Sixteen Variants of a Minibinder for a Tetratricopeptide Repeat Protein

The target is a tetratricopeptide repeat protein from Frankiaceae; the sequence shown may be one domain of it.

Target sequence: MDDAQPGGAETDPDALLAKIRRANDLSHQGDLQAARGLYEDVLTRSRDHLGADQLRARAVVATLNLQGVLQQQGDGAGAVALYEDLLARLRRAVGDDHQETLLAEYNVAIIARAVGDMPKAREMFAANFEHRRRVFGDDHPLTVSCREALDETVG

Starting binder sequence: DDDEDELAEVALQPYKYKFKKLKKSGKPFTKSDVEILKAGFESSSDVHFPPSGSLKKIVEEAEEALK

Folding the sequences together gives this model.
Amino acid sequence: MDDAQPGGAETDPDALLAKIRRANDLSHQGDLQAARGLYEDVLTRSRDHLGADQLRARAVVATLNLQGVLQQQGDGAGAVALYEDLLARLRRAVGDDHQETLLAEYNVAIIARAVGDMPKAREMFAANFEHRRRVFGDDHPLTVSCREALDETVG
Amino acid sequence: DDDEDELAEVALQPYKYKFKKLKKSGKPFTKSDVEILKAGFESSSDVHFPPSGSLKKIVEEAEEALK
């Protein structure tokens, strides 16, 4: 009967955001391993709850900031895999056409380019551009953004 | 609105710090540095983190420094 502790602290959006801030401070101080641990803890607590808007937002922010740490540690493959896992989870939680799923697709391409996998980056940008065109239309700013990223990558 | 602004601030903080450190160092930006900054700013500037002009300028400045 001791599971009465409010689960809100572990999945409390404000507590998770505070943890991300603490991880940011550790990263600024150069303690990349401790920062990584805190970002990973946020993801552990949030990534099975991506149907809930605030928890999803914290997972997205933690993923974004963890990938930066992974790249700084030379783990580009890990950064790509991190976003691919988020993408798979978002597809299940909110569907293929949800704006955050489309963002995660875009971010796989961004990170692939950052780590030098240009064929993967071009493929993913092109697929995401066609996906955004279908969902948002040709003239939507997010569709235009993706086309610009694709053009920059093929040039 | 307030939550989205706070999320954008928190998401961008490590990338803004990295940019400031690189500028203060006086050393040339490496290609890796520029790609990390671009990835952070571009990934954070989409659906839930609307871009600001200052973020675009940061990326442009880093790209010019790479030369």
């Amino acid at each position: 009967m001791d599971d009465a502790q409010p689960g809100g602290a572990e999945t409390d959006p404000d507590a998770l955001l505070a943890k991300i801030r603490r991880a940011n401070d550790l990263s600024h101080q150069g303690d990349l391993q401790a920062a990584r641990g805190l970002y990973e803890d946020v993801l552990t607590r949030s990534r099975d709850h991506l149907g809930a808007d605030q928890l999803r937002a914290r997972a997205v922010v933690a993923t974004l900031n963890l990938q930066g740490v992974l790249q700084q540690q030379g783990d580009g493959a890990g950064a790509v895999a991190l976003y691919e896992d988020l993408l798979a989870r978002l597809r299940r939680a909110v569907g293929d056409d949800h704006q955050e799923t489309l963002l995660a697709e875009y971010n796989v391409a961004i990170i692939a380019r950052a780590v030098g996998d240009m064929p993967k980056a071009r493929e993913m940008f092109a697929a995401n551009f066609e996906h955004r065109r279908r969902v948002f239309g040709d003239d939507h700013p997010l569709t235009v953004s993706c086309r610009e990223a694709l053009d920059e990558t093929v040039g | 609105d307030d939550d989205e602004d706070e999320l954008a601030e928190v998401a961008l903080q490590p990338y803004k710090y990295k940019f400031k450190k690189l500028k203060k160092s006086g050393k040339p930006f490496t290609k890796s540095d520029v790609e990390i900054l671009k990835a952070g700013f571009e990934s954070s500037s989409d659906v839930h983190f609307p871009p600001s002009g200052s973020l675009k300028k940061i990326v442009e400045e880093a790209e010019e420094a790479l030369k």

All structures and binding outcomes in these notes were computed; none was measured.

1. The first variant carried one mutation, K38I, made on the starting design, which was the current lead. K38 sits on the binder's helix 2, where it formed a salt bridge with the target's E152 but also lay near the target's R113, a like charge. The predicted verdict on K38I is reduced binding. The new isoleucine could not be placed with confidence. The probable reason is charge: isoleucine has none, so it cannot pair with E152, and relief from R113 did not make up for that. The lead stayed as it was.

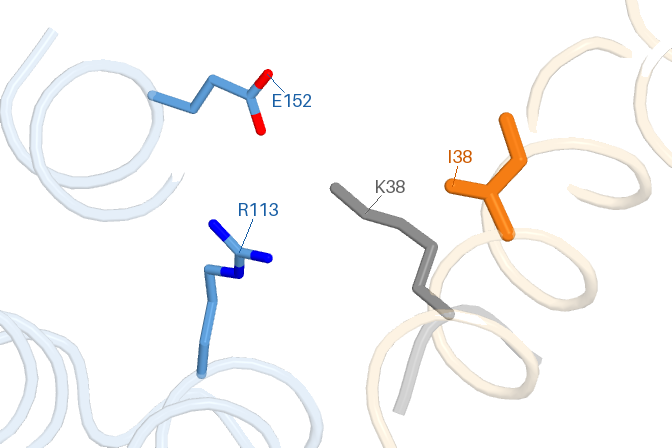
Close-up of K38I, with the old side chain in gray, the new one in orange and the target's R113 and E152 in blue. Each close-up shows one of several predicted models, with close polar atoms joined by dashes; the description keeps to bonds found in a majority of the models.

2. The next variant, again on the starting design, was E6Q. E6 lies on helix 1, where it packed against the target's L17 and R21 and formed a salt bridge with R21. Note on E6Q: predicted binding stays put. Q6 still packed against L17 but no longer held R21. Glutamine is about the size of glutamate but uncharged, so the salt bridge was probably worth little to the lead. The mutation was not carried forward.

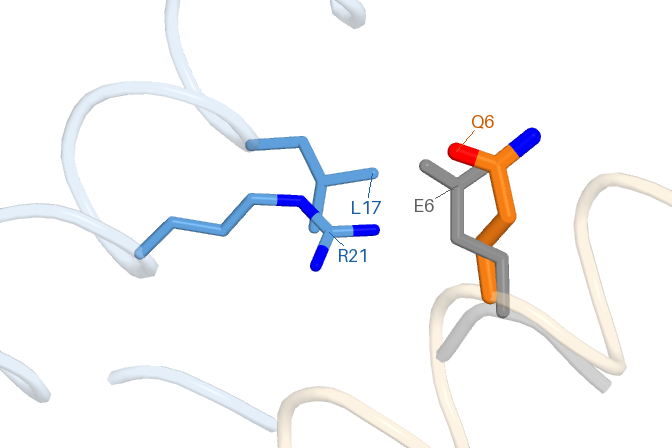
Close-up of E6Q beside the target's L17 and R21.

3. This variant combined three mutations on the starting design: E6K, P14A and S44R. E6 made the contacts just described. P14, also on helix 1, packed against the target's N24 and N65, while S44 on helix 2 only grazed L64. For E6K, P14A and S44R together, the model expects binding to fall. K6 kept just a light touch on D14 and L17, A14 a light touch on N24 and N65, and R44 found no lasting partner. The binder also shifted: the backbone hydrogen bond from V10 to N65 was lost, although D3 gained a hydrogen bond to Q54. Alanine is smaller than proline and offers less surface for packing, which may have contributed, but the three effects cannot be separated here. The lead was kept.

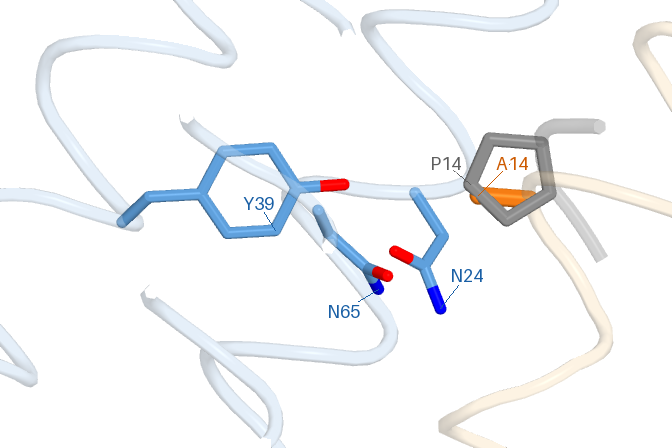
Close-up of P14A beside the target's N24, Y39 and N65.

4. Three helix 2 mutations went onto the starting design together: I36Y, K38N and G40W. I36 packed against the target's Q71 and Q72, K38 paired with E152 near R113, and G40 lightly touched L64 and Q67. Change: I36Y, K38N, G40W. Predicted effect on the binder's hold on the target: much looser. None of the three new side chains settled into a position the model trusted. Two large aromatics replacing an isoleucine and a glycine may simply have been too bulky for this surface, though the variant cannot say which mutation did the damage. The lead did not change.

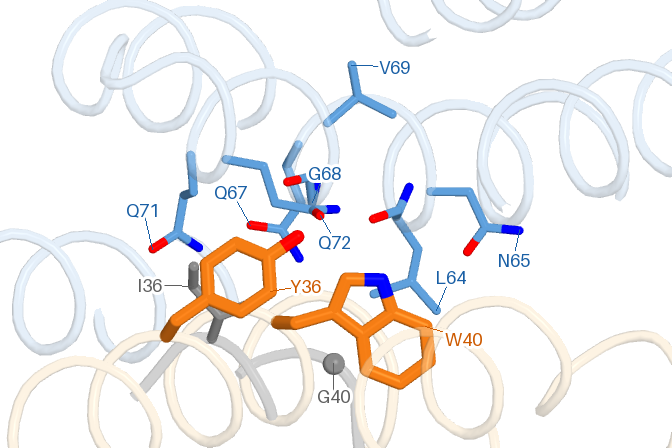
Close-up of I36Y and G40W, laid onto the earlier design's pose, with the target's L64, N65, Q67, G68, V69, Q71 and Q72.

5. Here E6K was made alone on the starting design, where E6 packed against L17 and R21 and held R21 by a salt bridge. The likely effect of E6K is that predicted binding gets neither stronger nor weaker. K6 made only slight contact with L17. Lysine carries the same charge as R21, so the old salt bridge could not form. Elsewhere, D3 gained a hydrogen bond to Q54 and E42 one to Y106, while V10 lost its backbone hydrogen bond to N65; these changes may have offset one another. Because E6K alone was neutral, the fall in variant 3 probably came from P14A, S44R or the combination. The starting design remained the lead.

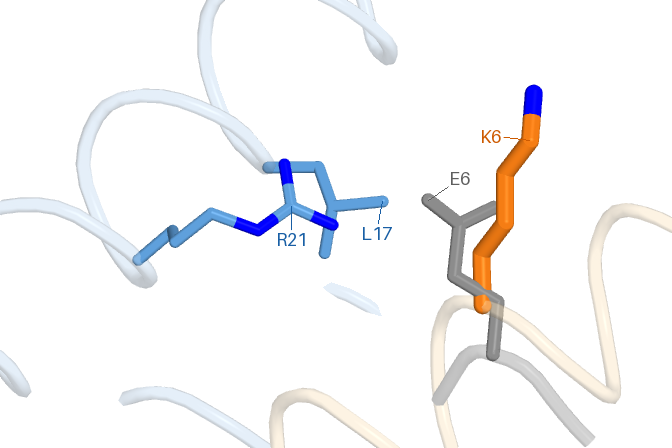
Close-up of E6K beside the target's L17 and R21.

6. The single mutation L7Y was made on the starting design. L7 is on helix 1 and packed against the target's A57 and V61, two small, greasy side chains. I'd call L7Y a clear loser for binding the target, as predicted. The model gave no trustworthy placement for Y7. Tyrosine is larger than leucine and carries a polar hydroxyl, so it probably suits this small nonpolar patch poorly. The lead was unchanged.

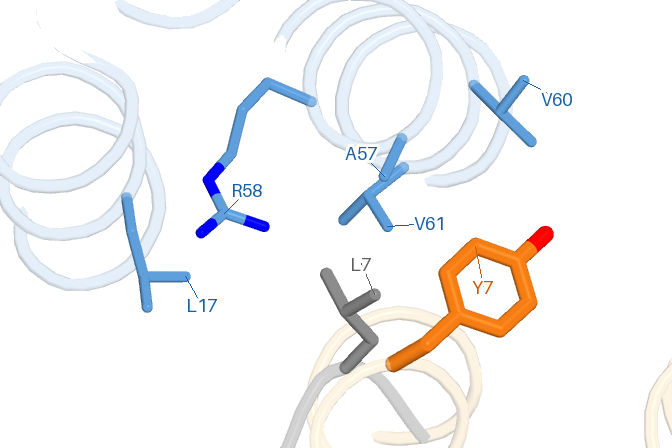
Close-up of L7Y beside the target's L17, A57, R58, V60 and V61.

7. The next variant was Y17N, on the starting design. Y17 sits on helix 1 and packed against the target's H28. The predicted verdict on Y17N is improved binding. N17 still packed against H28, and no other listed contact changed, so the contacts do not explain the gain. One possibility is that a smaller, polar side chain is a better fit beside the polar histidine. The variant with N17 became the current lead.

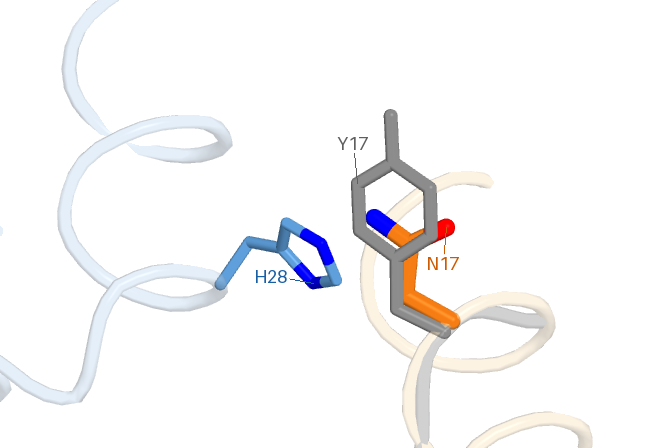
Close-up of Y17N beside the target's H28.

8. Three mutations were added to the N17 lead: E9K, Y15W and S45G. E9 on helix 1 lightly touched the target's R21. Y15, also on helix 1, packed against L64 and G68, and its side chain hydrogen-bonded to the backbone of both and to Q67. S45 on helix 2 had no steady contact. Note on E9K, Y15W and S45G: predicted binding goes down. W15 kept the packing against L64 and G68 but lost all three hydrogen bonds, while K9 and G45 touched nothing consistently. Tryptophan has no hydroxyl, which probably accounts for the lost bonds, but how much of the decline belongs to Y15W is not settled. The N17 lead stood.

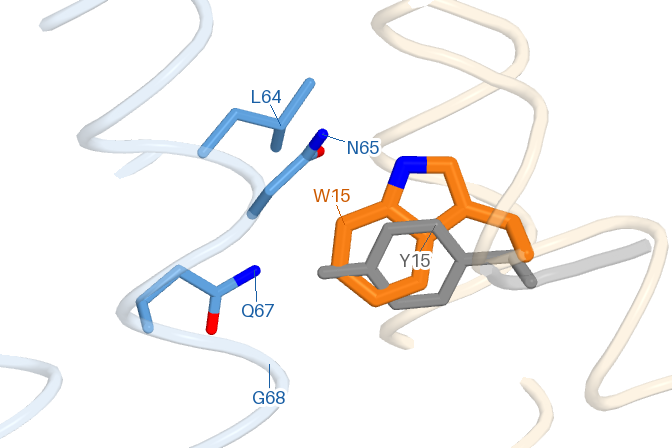
Close-up of Y15W beside the target's L64, N65, Q67 and G68.

9. V47L was made alone on the N17 lead. V47 lies in the loop after helix 2 and had no steady contact with the target there. For V47L, the model expects binding to hold. L47 gained only a faint contact with L64. The added nonpolar bulk reached too little of the target to matter much, it seems. The mutation was not kept.

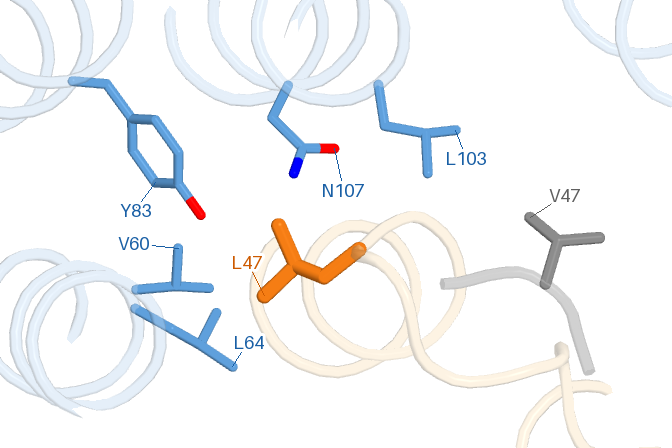
Close-up of V47L, with the old binder laid onto the new pose, beside the target's V60, L64, Y83, L103 and N107.

10. The N17 lead next received V10L, A11L and G40Y. V10 on helix 1 packed against the target's L17, I20 and R21, and its backbone hydrogen-bonded to N24 and N65. A11 packed against V61, and G40 on helix 2 lightly touched L64 and Q67. Change: V10L, A11L, G40Y. Predicted effect on the binder's hold on the target: much looser. L10 kept every contact of V10, L11 packed against V61 and L64, and Y40 packed against L64. Yet the binder shifted, and Y15 lost its packing against L64 and its hydrogen bonds to the backbone of L64 and G68. The extra bulk probably pushed the binder out of its earlier position, though no single mutation can be blamed. The lead was retained.

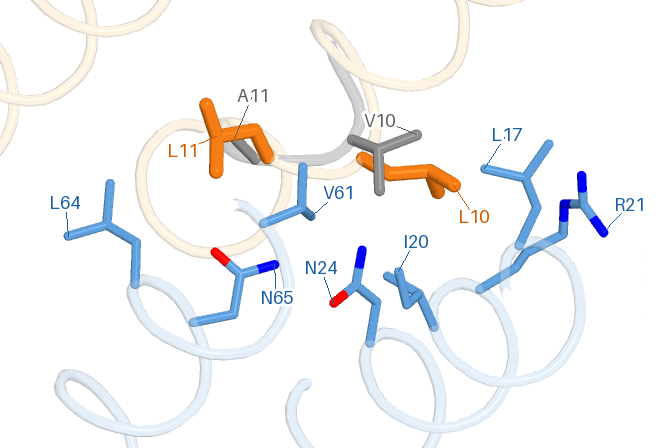
Close-up of V10L and A11L beside the target's L17, I20, R21, N24, V61, L64 and N65.

11. This variant put I36V, E42T and S44R, all on helix 2, into the N17 lead. I36 packed against Q71 and Q72. E42 packed against I110 and formed a salt bridge with R113, with the like charge of E152 nearby. S44 grazed L64. The likely effect of I36V, E42T and S44R is that predicted binding gets weaker. V36 lost steady contact and T42 only brushed L103, but R44 formed a salt bridge with E100. That new charge pair apparently did not repay the contacts lost as the binder shifted, including Y15's packing against G68. The three contributions remain mixed, and the lead stayed in place.

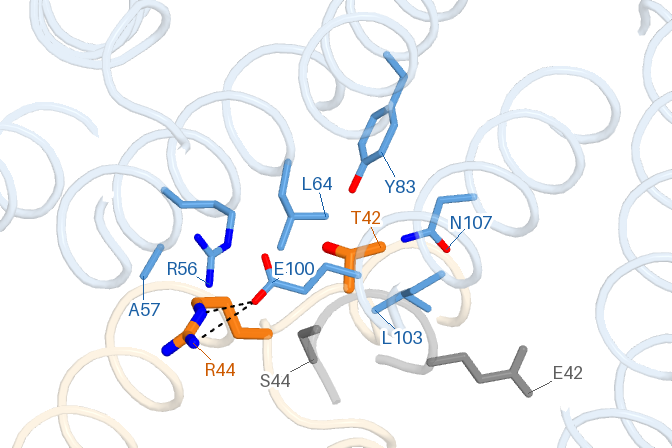
Close-up of E42T and S44R, with the old binder laid onto the new pose, beside the target's R56, A57, L64, Y83, E100, L103 and N107.

12. D3E, E42N and S43T were added together to the N17 lead. D3 on helix 1 formed a salt bridge with the target's R58. E42 made the contacts described in variant 11, and S43 made a backbone hydrogen bond to N107. I'd call D3E, E42N and S43T together a winner for binding the target, as predicted. E3 kept the salt bridge with R58 and added a hydrogen bond to Q54. N42 kept its packing against I110 without the charge pair to R113, and T43 packed against N107 and I110. Threonine has one more methyl group than serine, which may help it pack there. Credit belongs to the set, since no variant tested the three apart. This design, with N17 retained, became the new lead.

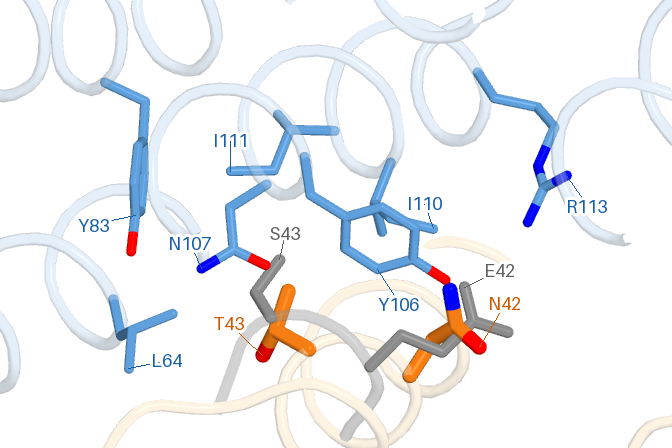
Close-up of S43T and E42N beside the target's L64, Y83, Y106, N107, I110, I111 and R113.

13. D46E was made alone on the new lead. D46 lies in the loop after helix 2, where it packed against the target's Y106 and formed a salt bridge with R132. The predicted verdict on D46E is greatly reduced binding. E46 packed against L103 and L142, and its backbone hydrogen-bonded to Q99, but the salt bridge with R132 was gone. Glutamate has the same charge and a longer side chain, so length, not charge, is the likely problem. The mutation was dropped.

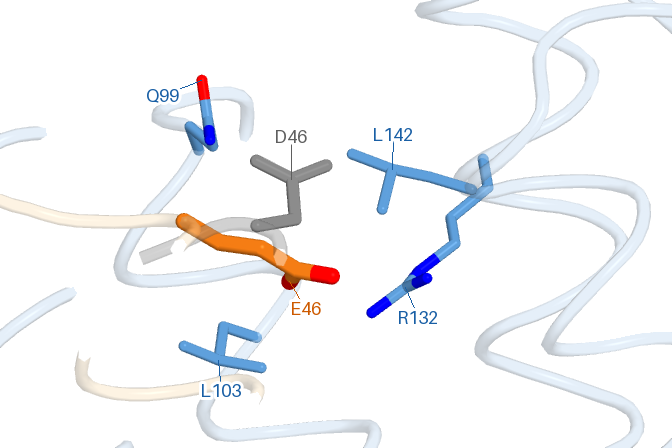
Close-up of D46E, with the old binder laid onto the new pose, beside the target's Q99, L103, R132 and L142.

14. The lead from variant 12 then took three helix 2 mutations: E35D, I36N and A39V. E35 lightly touched A114, I36 packed against Q71 and Q72, and A39 lightly touched Q71, I110 and A114. Note on E35D, I36N and A39V: predicted binding goes down. D35 gained a salt bridge with R113, N36 a hydrogen bond to Q71, and V39 packing against L64, I110 and I111. Even so, the binder shifted and V10 lost its backbone hydrogen bond to N65. The local gains do not explain the decline; the shift may. The lead was unchanged.

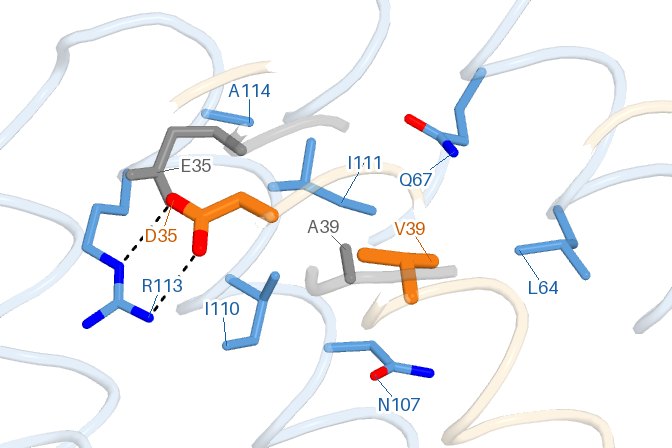
Close-up of A39V and E35D, with the old binder laid onto the new pose, beside the target's L64, Q67, N107, I110, I111, R113 and A114.

15. F29P was made alone on the same lead. F29 sits in the loop between helices 1 and 2 and had no steady contact with the target. For F29P, the model expects binding to fall by a large margin. P29 touched nothing either, but Y15 lost packing against G68, I36 against Q72 and T43 against N107. Since proline is rigid and lacks the aromatic ring, the mutation probably disturbed the binder's own shape. It was not carried forward.

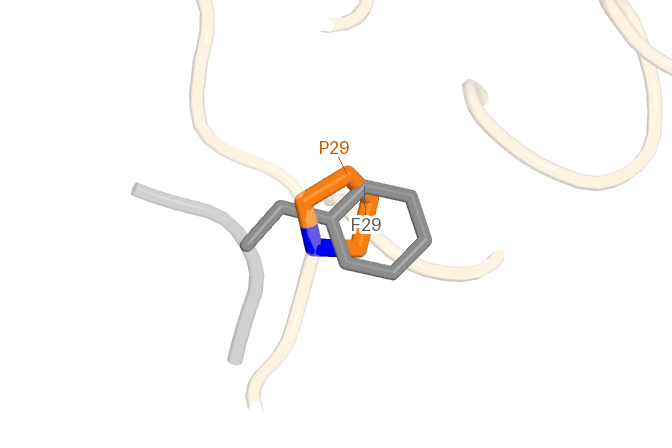
Close-up of F29P, with no target residue close enough to be drawn.

16. E35D was now made alone on the same lead, where E35 had only light contact with A114. Change: E35D. Predicted effect on the binder's hold on the target: much looser. D35 packed against R113 and A114 and formed a salt bridge with R113, but the binder shifted, V10 lost its backbone hydrogen bond to N65, and Y15 lost its packing against G68. The gain at position 35 does not explain the fall, though the shorter side chain may have favored the shift. It also suggests that E35D was harmful within variant 14. The lead stood.

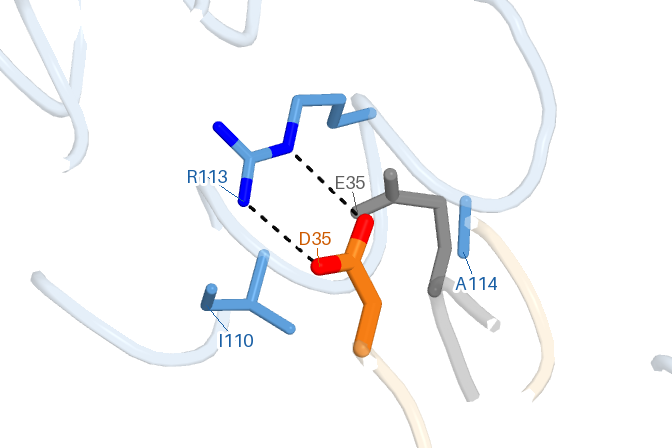
Close-up of E35D, with the old binder laid onto the new pose, beside the target's I110, R113 and A114.

The best design overall was therefore the lead from variant 12, carrying D3E, Y17N, E42N and S43T. Its predicted binding is far better than that of the starting design.

Final binder sequence: DDEEDELAEVALQPYKNKFKKLKKSGKPFTKSDVEILKAGFNTSSDVHFPPSGSLKKIVEEAEEALK

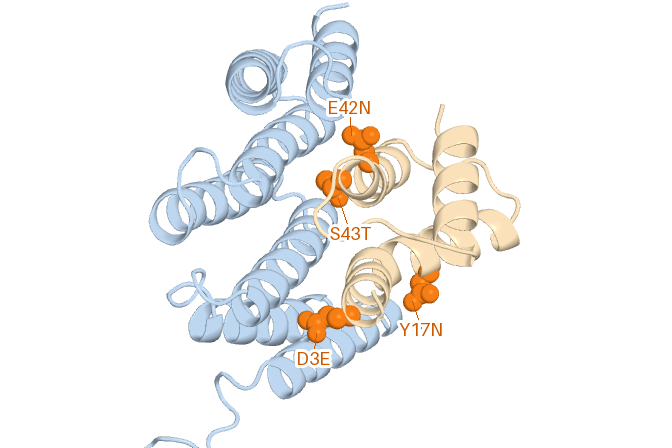
The whole final complex, with the target in pale blue, the binder in pale orange and the side chains that differ from the start as orange spheres.

What this target wants from a binder, as far as the predictions go, is a well-seated helix 1 supported by helix 2 and the loop after it. On helix 1, position 7 favors leucine against A57, and tyrosine there is expected to cost a great deal. V10 and A11 fit beside L17, I20, R21 and V61; larger leucines did poorly, but only alongside G40Y. Y15 offers both an aromatic ring and a hydroxyl near L64, Q67 and G68, and the one replacement, tryptophan, lost the hydrogen bonds in a mixed variant. Asparagine is favored over tyrosine at 17, beside H28. Position 6 is forgiving: glutamine and lysine each left the starting design's prediction about the same.

On helix 2, isoleucine at 36 is the safe choice against Q71 and Q72, since tyrosine, valine and asparagine all appeared in weaker variants, though never alone. E3, N42 and T43 are favored as a set. Glutamate is preferred to aspartate at 35, for reasons the contacts leave open, and lysine was preferred to isoleucine at 38 in the starting design. In the loop, D46 suits R132 and Y106, and the longer glutamate does not.

The predictions advise against bulky aromatics at position 40, although both were tested only in combinations, and against proline at 29, even though that residue never touches the target. They also warn against judging a mutation by its new contact alone: several variants gained a salt bridge or extra packing while the binder shifted and the predicted binding fell.